Student: The target is phenol hydroxylase from Mycobacteriales, or possibly one domain of it: MSVVKSIGAYDVLGRDRQELFGDDLLVNLLWEGQIFITVPTCCRVPRHMTWGEFKAQVLDPWAGSDPDYRPEAAGDWRLDETPFEPRPEQTLAELGVVHKGLIRFRVA

The starting design is a 63-residue minibinder: QIYFYFYYYPQVDYPPGLSPIEIHRYNHEERLRIMRQEGFSPKEIRKARIIYRNQLKLLEANQ

Folding the sequences together gives this model.
Amino acid sequence: MSVVKSIGAYDVLGRDRQELFGDDLLVNLLWEGQIFITVPTCCRVPRHMTWGEFKAQVLDPWAGSDPDYRPEAAGDWRLDETPFEPRPEQTLAELGVVHKGLIRFRVA
Amino acid sequence: QIYFYFYYYPQVDYPPGLSPIEIHRYNHEERLRIMRQEGFSPKEIRKARIIYRNQLKLLEANQ
Repeated sequence: MSVVKSIGAYDVLGRDRQELFGDDLLVNLLWEGQIFITVPTCCRVPRHMTWGEFKAQVLDPWAGSDPDYRPEAAGDWRLDETPFEPRPEQTLAELGVVHKGLIRFRVA
Repeated sequence: QIYFYFYYYPQVDYPPGLSPIEIHRYNHEERLRIMRQEGFSPKEIRKARIIYRNQLKLLEANQ
């Protein structure tokens, strides 16, 4: 998946390789069960960003594109298929989020 | 710097070389086509348009 094609353009040309991003990660987000946002987004973020920062600065603004989004109701977090329970002070790296990793969630 | 990108719909034949904003427009048109085909209401279509515009703001902030 690239910037756009795959984020296809990054994938196809090898532009999404870890070494090209330094301390940053590409993180994919999927809001499961949402019928108006049916494609995931990909975000470039520092690996040492905390979960609290990530949710407030990345996830909530993206999900808030739906004006009915309720940030306090977001939950059921998964890395790919594996459930996890992030705490605000944990970094993405500490949570095991890898380059091109997928974070999945639902909103109650 | 935080940047947002969107995935493709696999059934859409995108022209090469599109920017993130152009892809977002193609995705919006495909989403609307699917919603109309599946009988979504005018209210639901309006909400999809609101969300589309809000997502454009995120992509423009990448500038």

Where do they meet?

Tutor: The binder's N-terminal stretch lies along the target strand from T41 to R44. Its two helices cover the target loop from I35 to V39, with the second also reaching target P61, W62 and S65 to D68. These structures and all the outcomes are model predictions, untested by experiment.

Student: The starting design is our baseline. Binder R31 hydrogen-bonds to the backbone of target I35 and rests on T38, binder F40 touches target I35, and binder L58 covers target P61 and W62. Hypothetically, would R31->I + F40->K + L58->E make binding worse or better?

Tutor: Far worse, by prediction, with no reliable pose. Losing a hydrogen bond while charging two nonpolar contacts may be responsible, but no single mutation can be blamed.

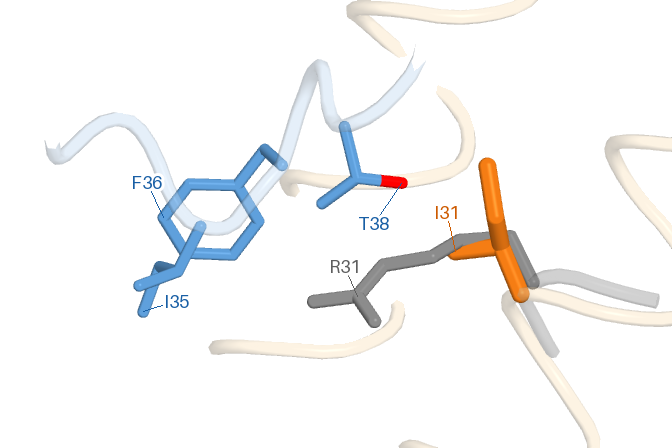
R31->I overlaid on the baseline pose near target I35, F36 and T38, with the old side chain gray, the new one orange and target residues blue. Each close-up shows one of several predicted models, with close polar atoms joined by dashes; the description keeps to bonds found in a majority of the models.

Student: Binder I2 lies against target V58, binder I23 has no lasting contact, and binder A48 grazes target F36. Can you tell me whether I2->T + I23->S + A48->V damages the interface?

Tutor: Yes, predicted binding suffers. V48 sits against target F36, but T2 only brushes target R44. The pose shifts, binder P10 meets target K5, and binder Y9 loses its hydrogen bond to target T38. The new contacts apparently cannot repay those lost.

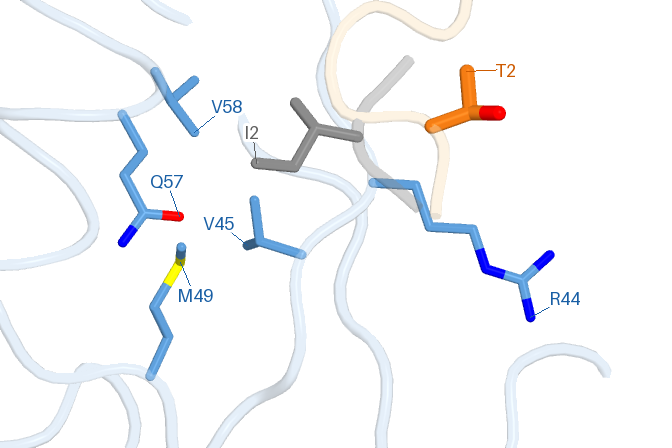
I2->T beside target R44, V45, M49, Q57 and V58.

Student: Binder Y8 rests on target V4 and K5 and hydrogen-bonds to their backbone. Would the Y8->D variant bind more weakly than the baseline, or more strongly?

Tutor: More weakly, the model suggests. D8 makes no lasting contact, perhaps being too short. The binder moves, bringing its A48 onto target F36 but pulling its F4 off target W62 and breaking Y9's bond to target T38.

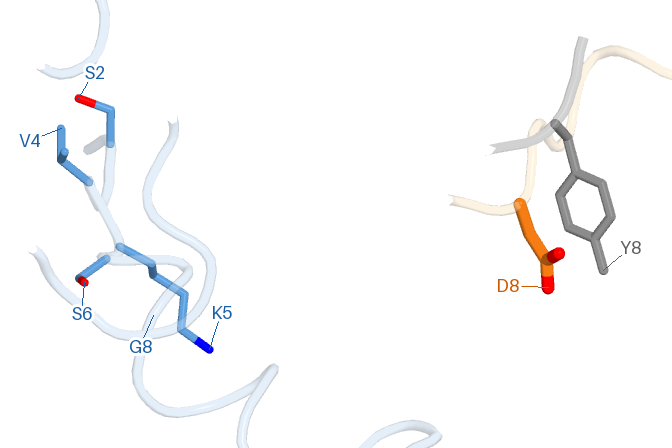
Y8->D beside target V4, K5 and S6.

Student: On the second helix, binder K47 lies on target F36 and forms salt bridges with D66 and D68, while binder N54 hydrogen-bonds to the backbone of target S65. Binder I23 has no partner. Does I23->L + K47->L + N54->H weaken binding?

Tutor: Yes, it is predicted to do so severely, leaving no dependable pose. Leucine cannot pair with the two aspartates, a plausible cause, though this round does not isolate it.

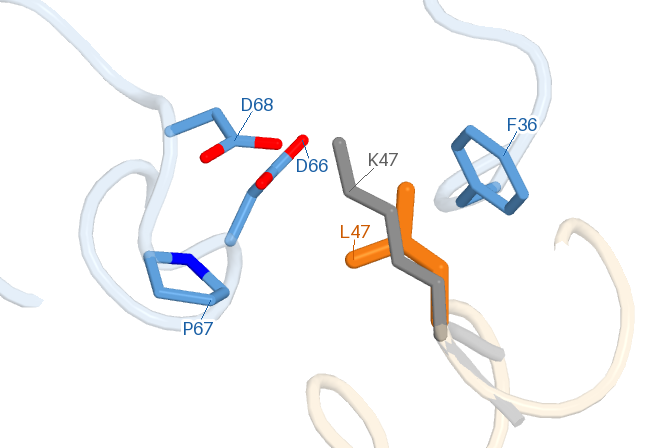
K47->L overlaid on the baseline pose near target F36, D66, P67 and D68.

Student: Binder Y8 holds target V4 and K5, binder Y9 bonds to target T38 and rests on V39, and binder N27 grazes that same valine. Would Y8->D + Y9->Q + N27->M make binding worse or better?

Tutor: Worse, as modelled. None of the new side chains keeps a contact. In the shifted pose, binder A48 meets target F36, and binder Q55 bonds to target S65 and the W62 backbone, apparently too little to replace two tyrosines.

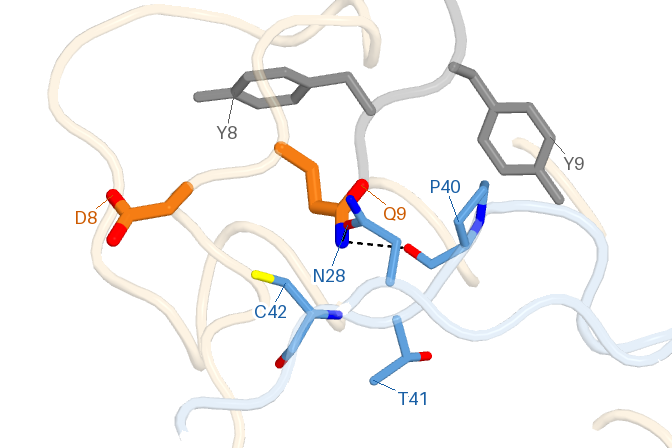
Y8->D + Y9->Q near target N28, P40, T41 and C42, with the old binder overlaid on the new pose.

Student: Take binder Y9 alone, with its hydrogen bond to target T38 and its contact with V39. Can you say whether Y9->F damages the interface?

Tutor: Yes, binding is expected to suffer. F9 rests on both residues without the hydrogen bond, and binder R31 switches its bond from the backbone of target I35 to that of F36. Only a hydroxyl is removed, so that group probably matters.

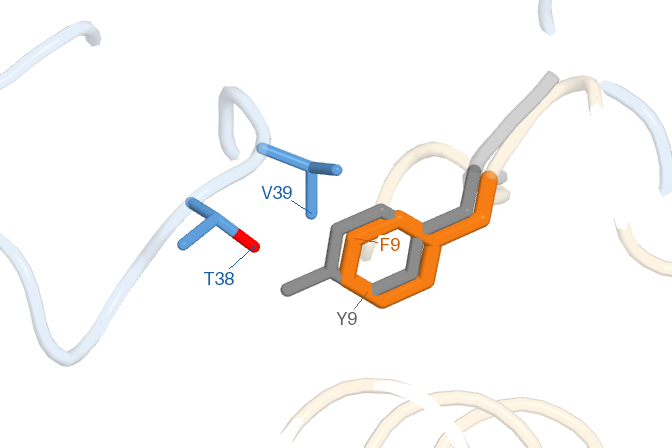
Y9->F beside target T38 and V39.

Student: Binder F4 nestles among target C43, V58 and W62, while binder Y9 and R31 bond to target T38 and I35 respectively. Would F4->S + Y9->F + R31->S bind more weakly or more strongly?

Tutor: More weakly, by prediction. S4 only skims the target strand, F9 keeps target V39, and S31 loses contact. As the pose shifts, binder Y5 gives up its backbone pairing with target C42 and moves onto V58 and W62, perhaps filling the space the ring vacates.

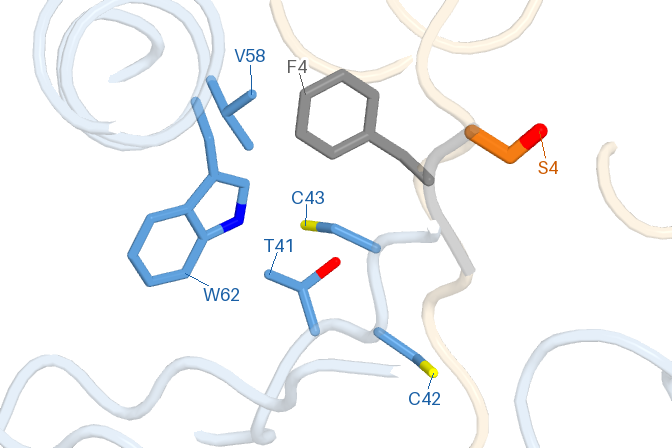
F4->S beside target C42, C43, V58 and W62.

Student: Binder Y5 rests on and bonds to target Y10, and its backbone bonds to target T41 and C42. Binder N27 grazes target V39, and binder E44 touches target F36. Does Y5->L + N27->V + E44->F weaken binding?

Tutor: Yes, greatly, in the model, and no trustworthy pose emerges. Removing the tyrosine may unsettle the strand pairing, but the other mutations could contribute.

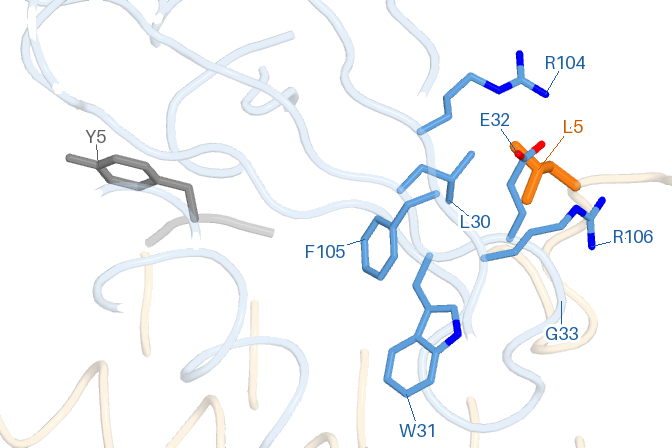
Y5->L overlaid on the baseline pose, with target L30 to G33 and R104 to R106.

Student: Binder L58 covers target P61 and W62. Hypothetically, would L58->Q alone make binding worse or better?

Tutor: Worse, as computed. Q58 hydrogen-bonds to the backbone of target P61 but no longer sits against the two rings. That patch seems to favor a nonpolar partner, which would also fit the round containing L58->E.

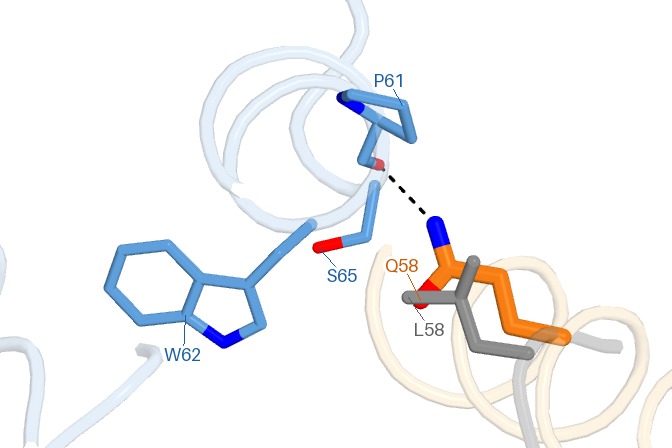
L58->Q beside target P61, W62 and S65.

Student: Binder I51 fits among target F36, I37, S65 and D66. Binder K47 pairs with the target aspartates, and binder A48 grazes target F36. Can you tell whether K47->M + A48->I + I51->L damages the interface?

Tutor: Yes, predicted binding suffers badly, and the binder cannot be placed with confidence. Methionine cannot form salt bridges, and the other mutations may crowd target F36, though that is inference.

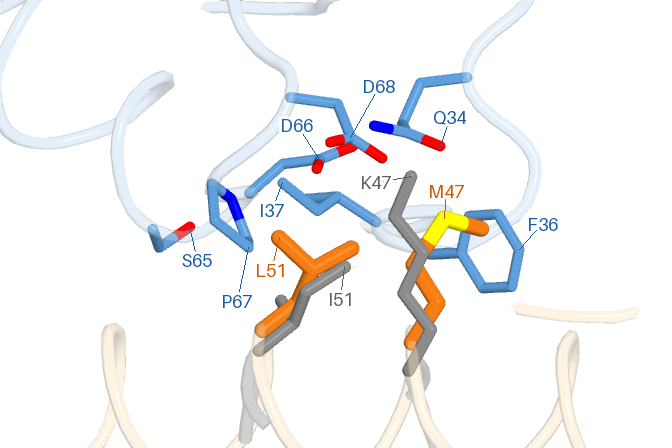
K47->M + I51->L overlaid on the baseline pose near target F36, I37, D66 and D68.

Student: Binder Q1 brushes target R44, binder F6 touches target V39, and binder Y8 holds target V4 and K5. Would Q1->F + F6->V + Y8->F bind more weakly or more strongly?

Tutor: More weakly is the expectation. F1 merely skims target R44 and P46, V6 and F8 lack stable contacts, and binder Y9 loses its bond to target T38. A smaller side chain and a missing hydroxyl may loosen this stretch together.

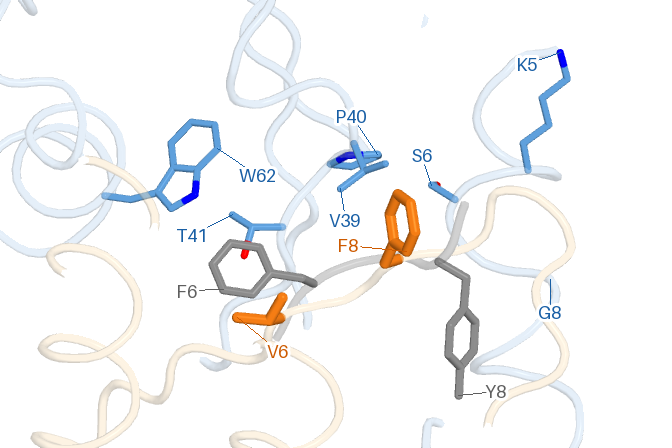
F6->V + Y8->F beside target K5, V39, T41 and W62.

Student: Binder Y5 bonds to target Y10, binder I50 rests on target P67, and binder I51 sits between target F36 and S65. Does Y5->F + I50->F + I51->N weaken binding?

Tutor: Yes, the predicted loss is large, with no credible pose. A polar asparagine may suit target F36 and I37 poorly, but its effect cannot be separated from the lost hydroxyl or the added ring.

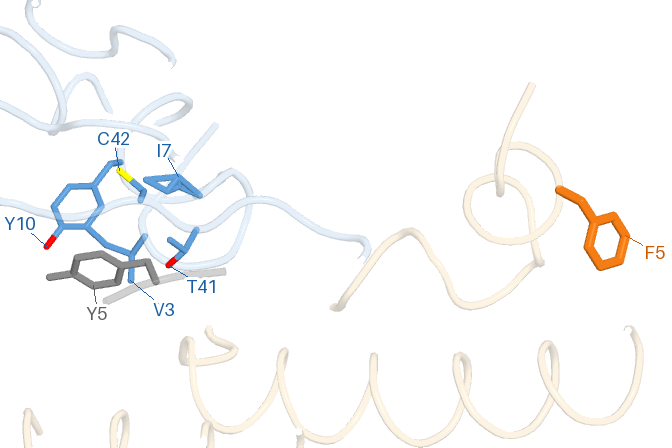
Y5->F overlaid on the baseline pose near target I7, Y10, T41 and C42.

Student: Binder Y3 pairs backbones with target R44, binder F4 touches target C43, V58 and W62, and binder I51 touches target F36 and I37. Would Y3->I + F4->S + I51->L make binding worse or better?

Tutor: Much worse, by prediction, and the pose is too uncertain to read. Altering two well-embedded nonpolar side chains at once may loosen both the N-terminal stretch and the second helix.

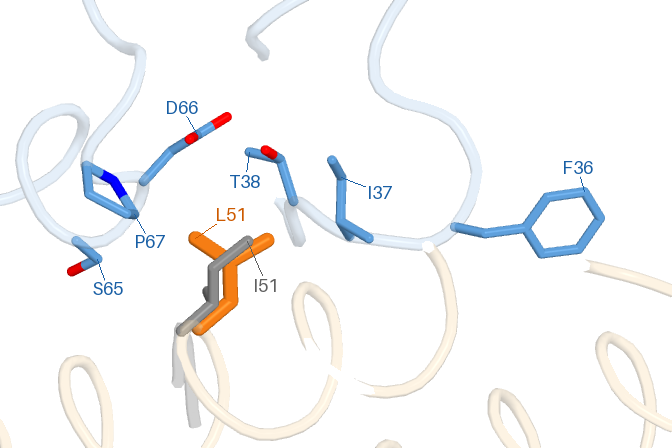
I51->L beside target F36, I37, S65 and D66.

Student: Binder Y3 and F4 start with those same contacts, and binder E44 lies on target F36. Can you tell me whether Y3->Q + F4->Y + E44->D damages the interface?

Tutor: No, it is predicted to benefit binding, and this becomes the baseline. Y4 keeps target C43, V58 and W62 and adds a hydrogen bond to the V58 backbone. Q3 only brushes the target strand, D44 still touches target F36, and binder Y7 gains target I7. Keeping the ring while adding a bond is a plausible explanation, but the three mutations share the credit.

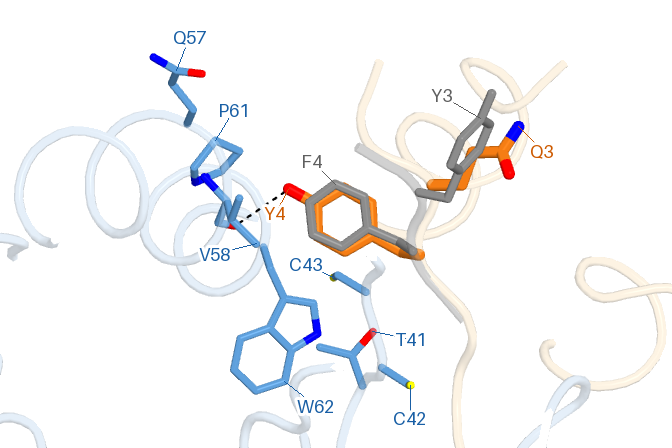
Y3->Q + F4->Y beside target C42, C43, V58 and W62.

Student: Binder R31 bonds to the backbone of target I35 and rests on T38. Would R31->D bind more weakly than the new baseline, or more strongly?

Tutor: More weakly, as modelled. D31 touches target T38 but loses the hydrogen bond. Arginine probably supplies a long-reaching donor that aspartate, serine and isoleucine all lack.

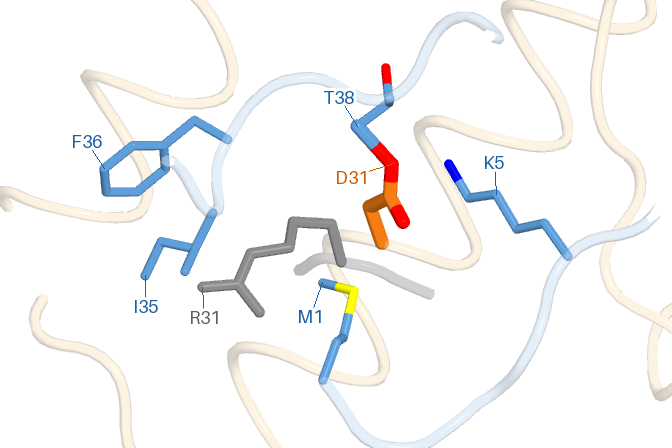
R31->D beside target I35, F36 and T38.

Student: Binder F40, in the loop between the helices, rests on target I35. Does F40->R weaken binding?

Tutor: No, it strengthens predicted binding and joins the baseline. R40 still rests on target I35, presumably through its carbon chain, so the contacts do not explain the gain. It also cautions against blaming the charge of F40->K for the first round.

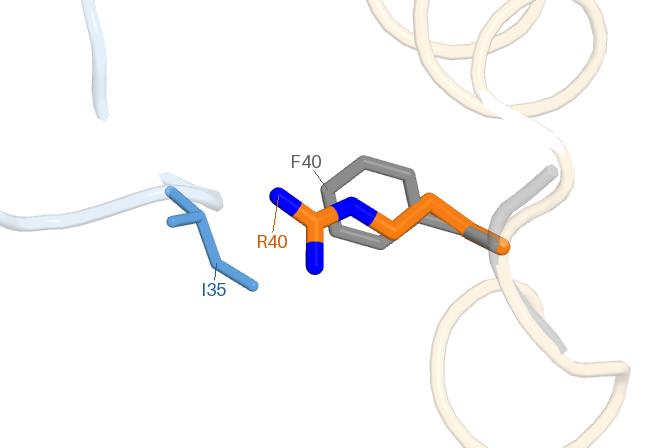
F40->R beside target I35.

Student: Binder Q1 has no lasting contact in this baseline. Hypothetically, would Q1->S make binding worse or better?

Tutor: Worse, the model indicates. S1 grazes target R44, and the backbone of binder Y5 loses its bond to target T41. The terminus may influence how the strand lies, though the link is unclear.

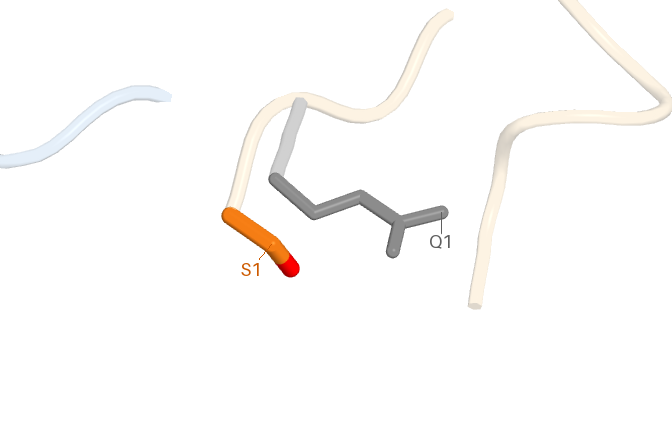
Q1->S, with the old binder overlaid on the new pose.

Student: Which design comes out best?

Tutor: The one carrying Y3->Q + F4->Y + F40->R + E44->D, predicted to bind far better than the start, with a confidently modelled interface: QIQYYFYYYPQVDYPPGLSPIEIHRYNHEERLRIMRQEGRSPKDIRKARIIYRNQLKLLEANQ

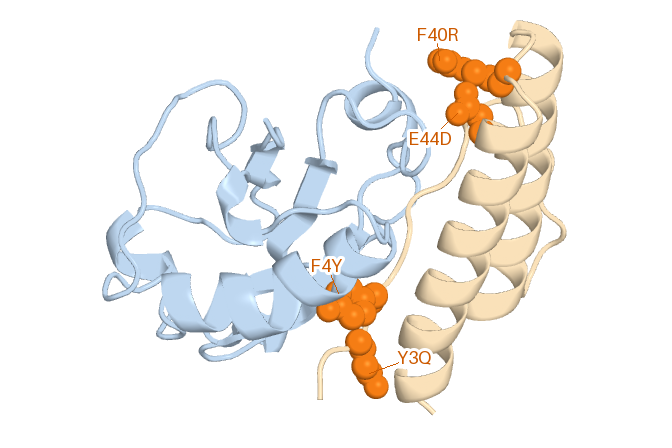
The final complex, with the target pale blue, the binder pale orange and the side chains of Y3->Q + F4->Y + F40->R + E44->D as orange spheres.

Student: What does this target want from a binder?

Tutor: The predictions favor an aromatic stretch that pairs its backbone with target P40 and C42. Binder Y4 offers a ring and a hydroxyl to the patch around target V58 and W62, binder Y5 meets target Y10, and binder Y7 and Y9 hydrogen-bond to target N28 and T38 respectively. Near target I35, arginine is favored at binder positions 31 and 40.

On the second helix, they favor keeping binder K47 opposite target D66 and D68, binder N54 bonded to target S65, and nonpolar binder I50, I51 and L58 against target P67, F36 and W62 respectively. Of those, only L58 is mutated alone, so the others are less certain. The predictions argue against shrinking the N-terminal aromatics, removing the hydroxyl of binder Y9, shortening binder R31, or making binder L58 polar, even in exchange for a hydrogen bond.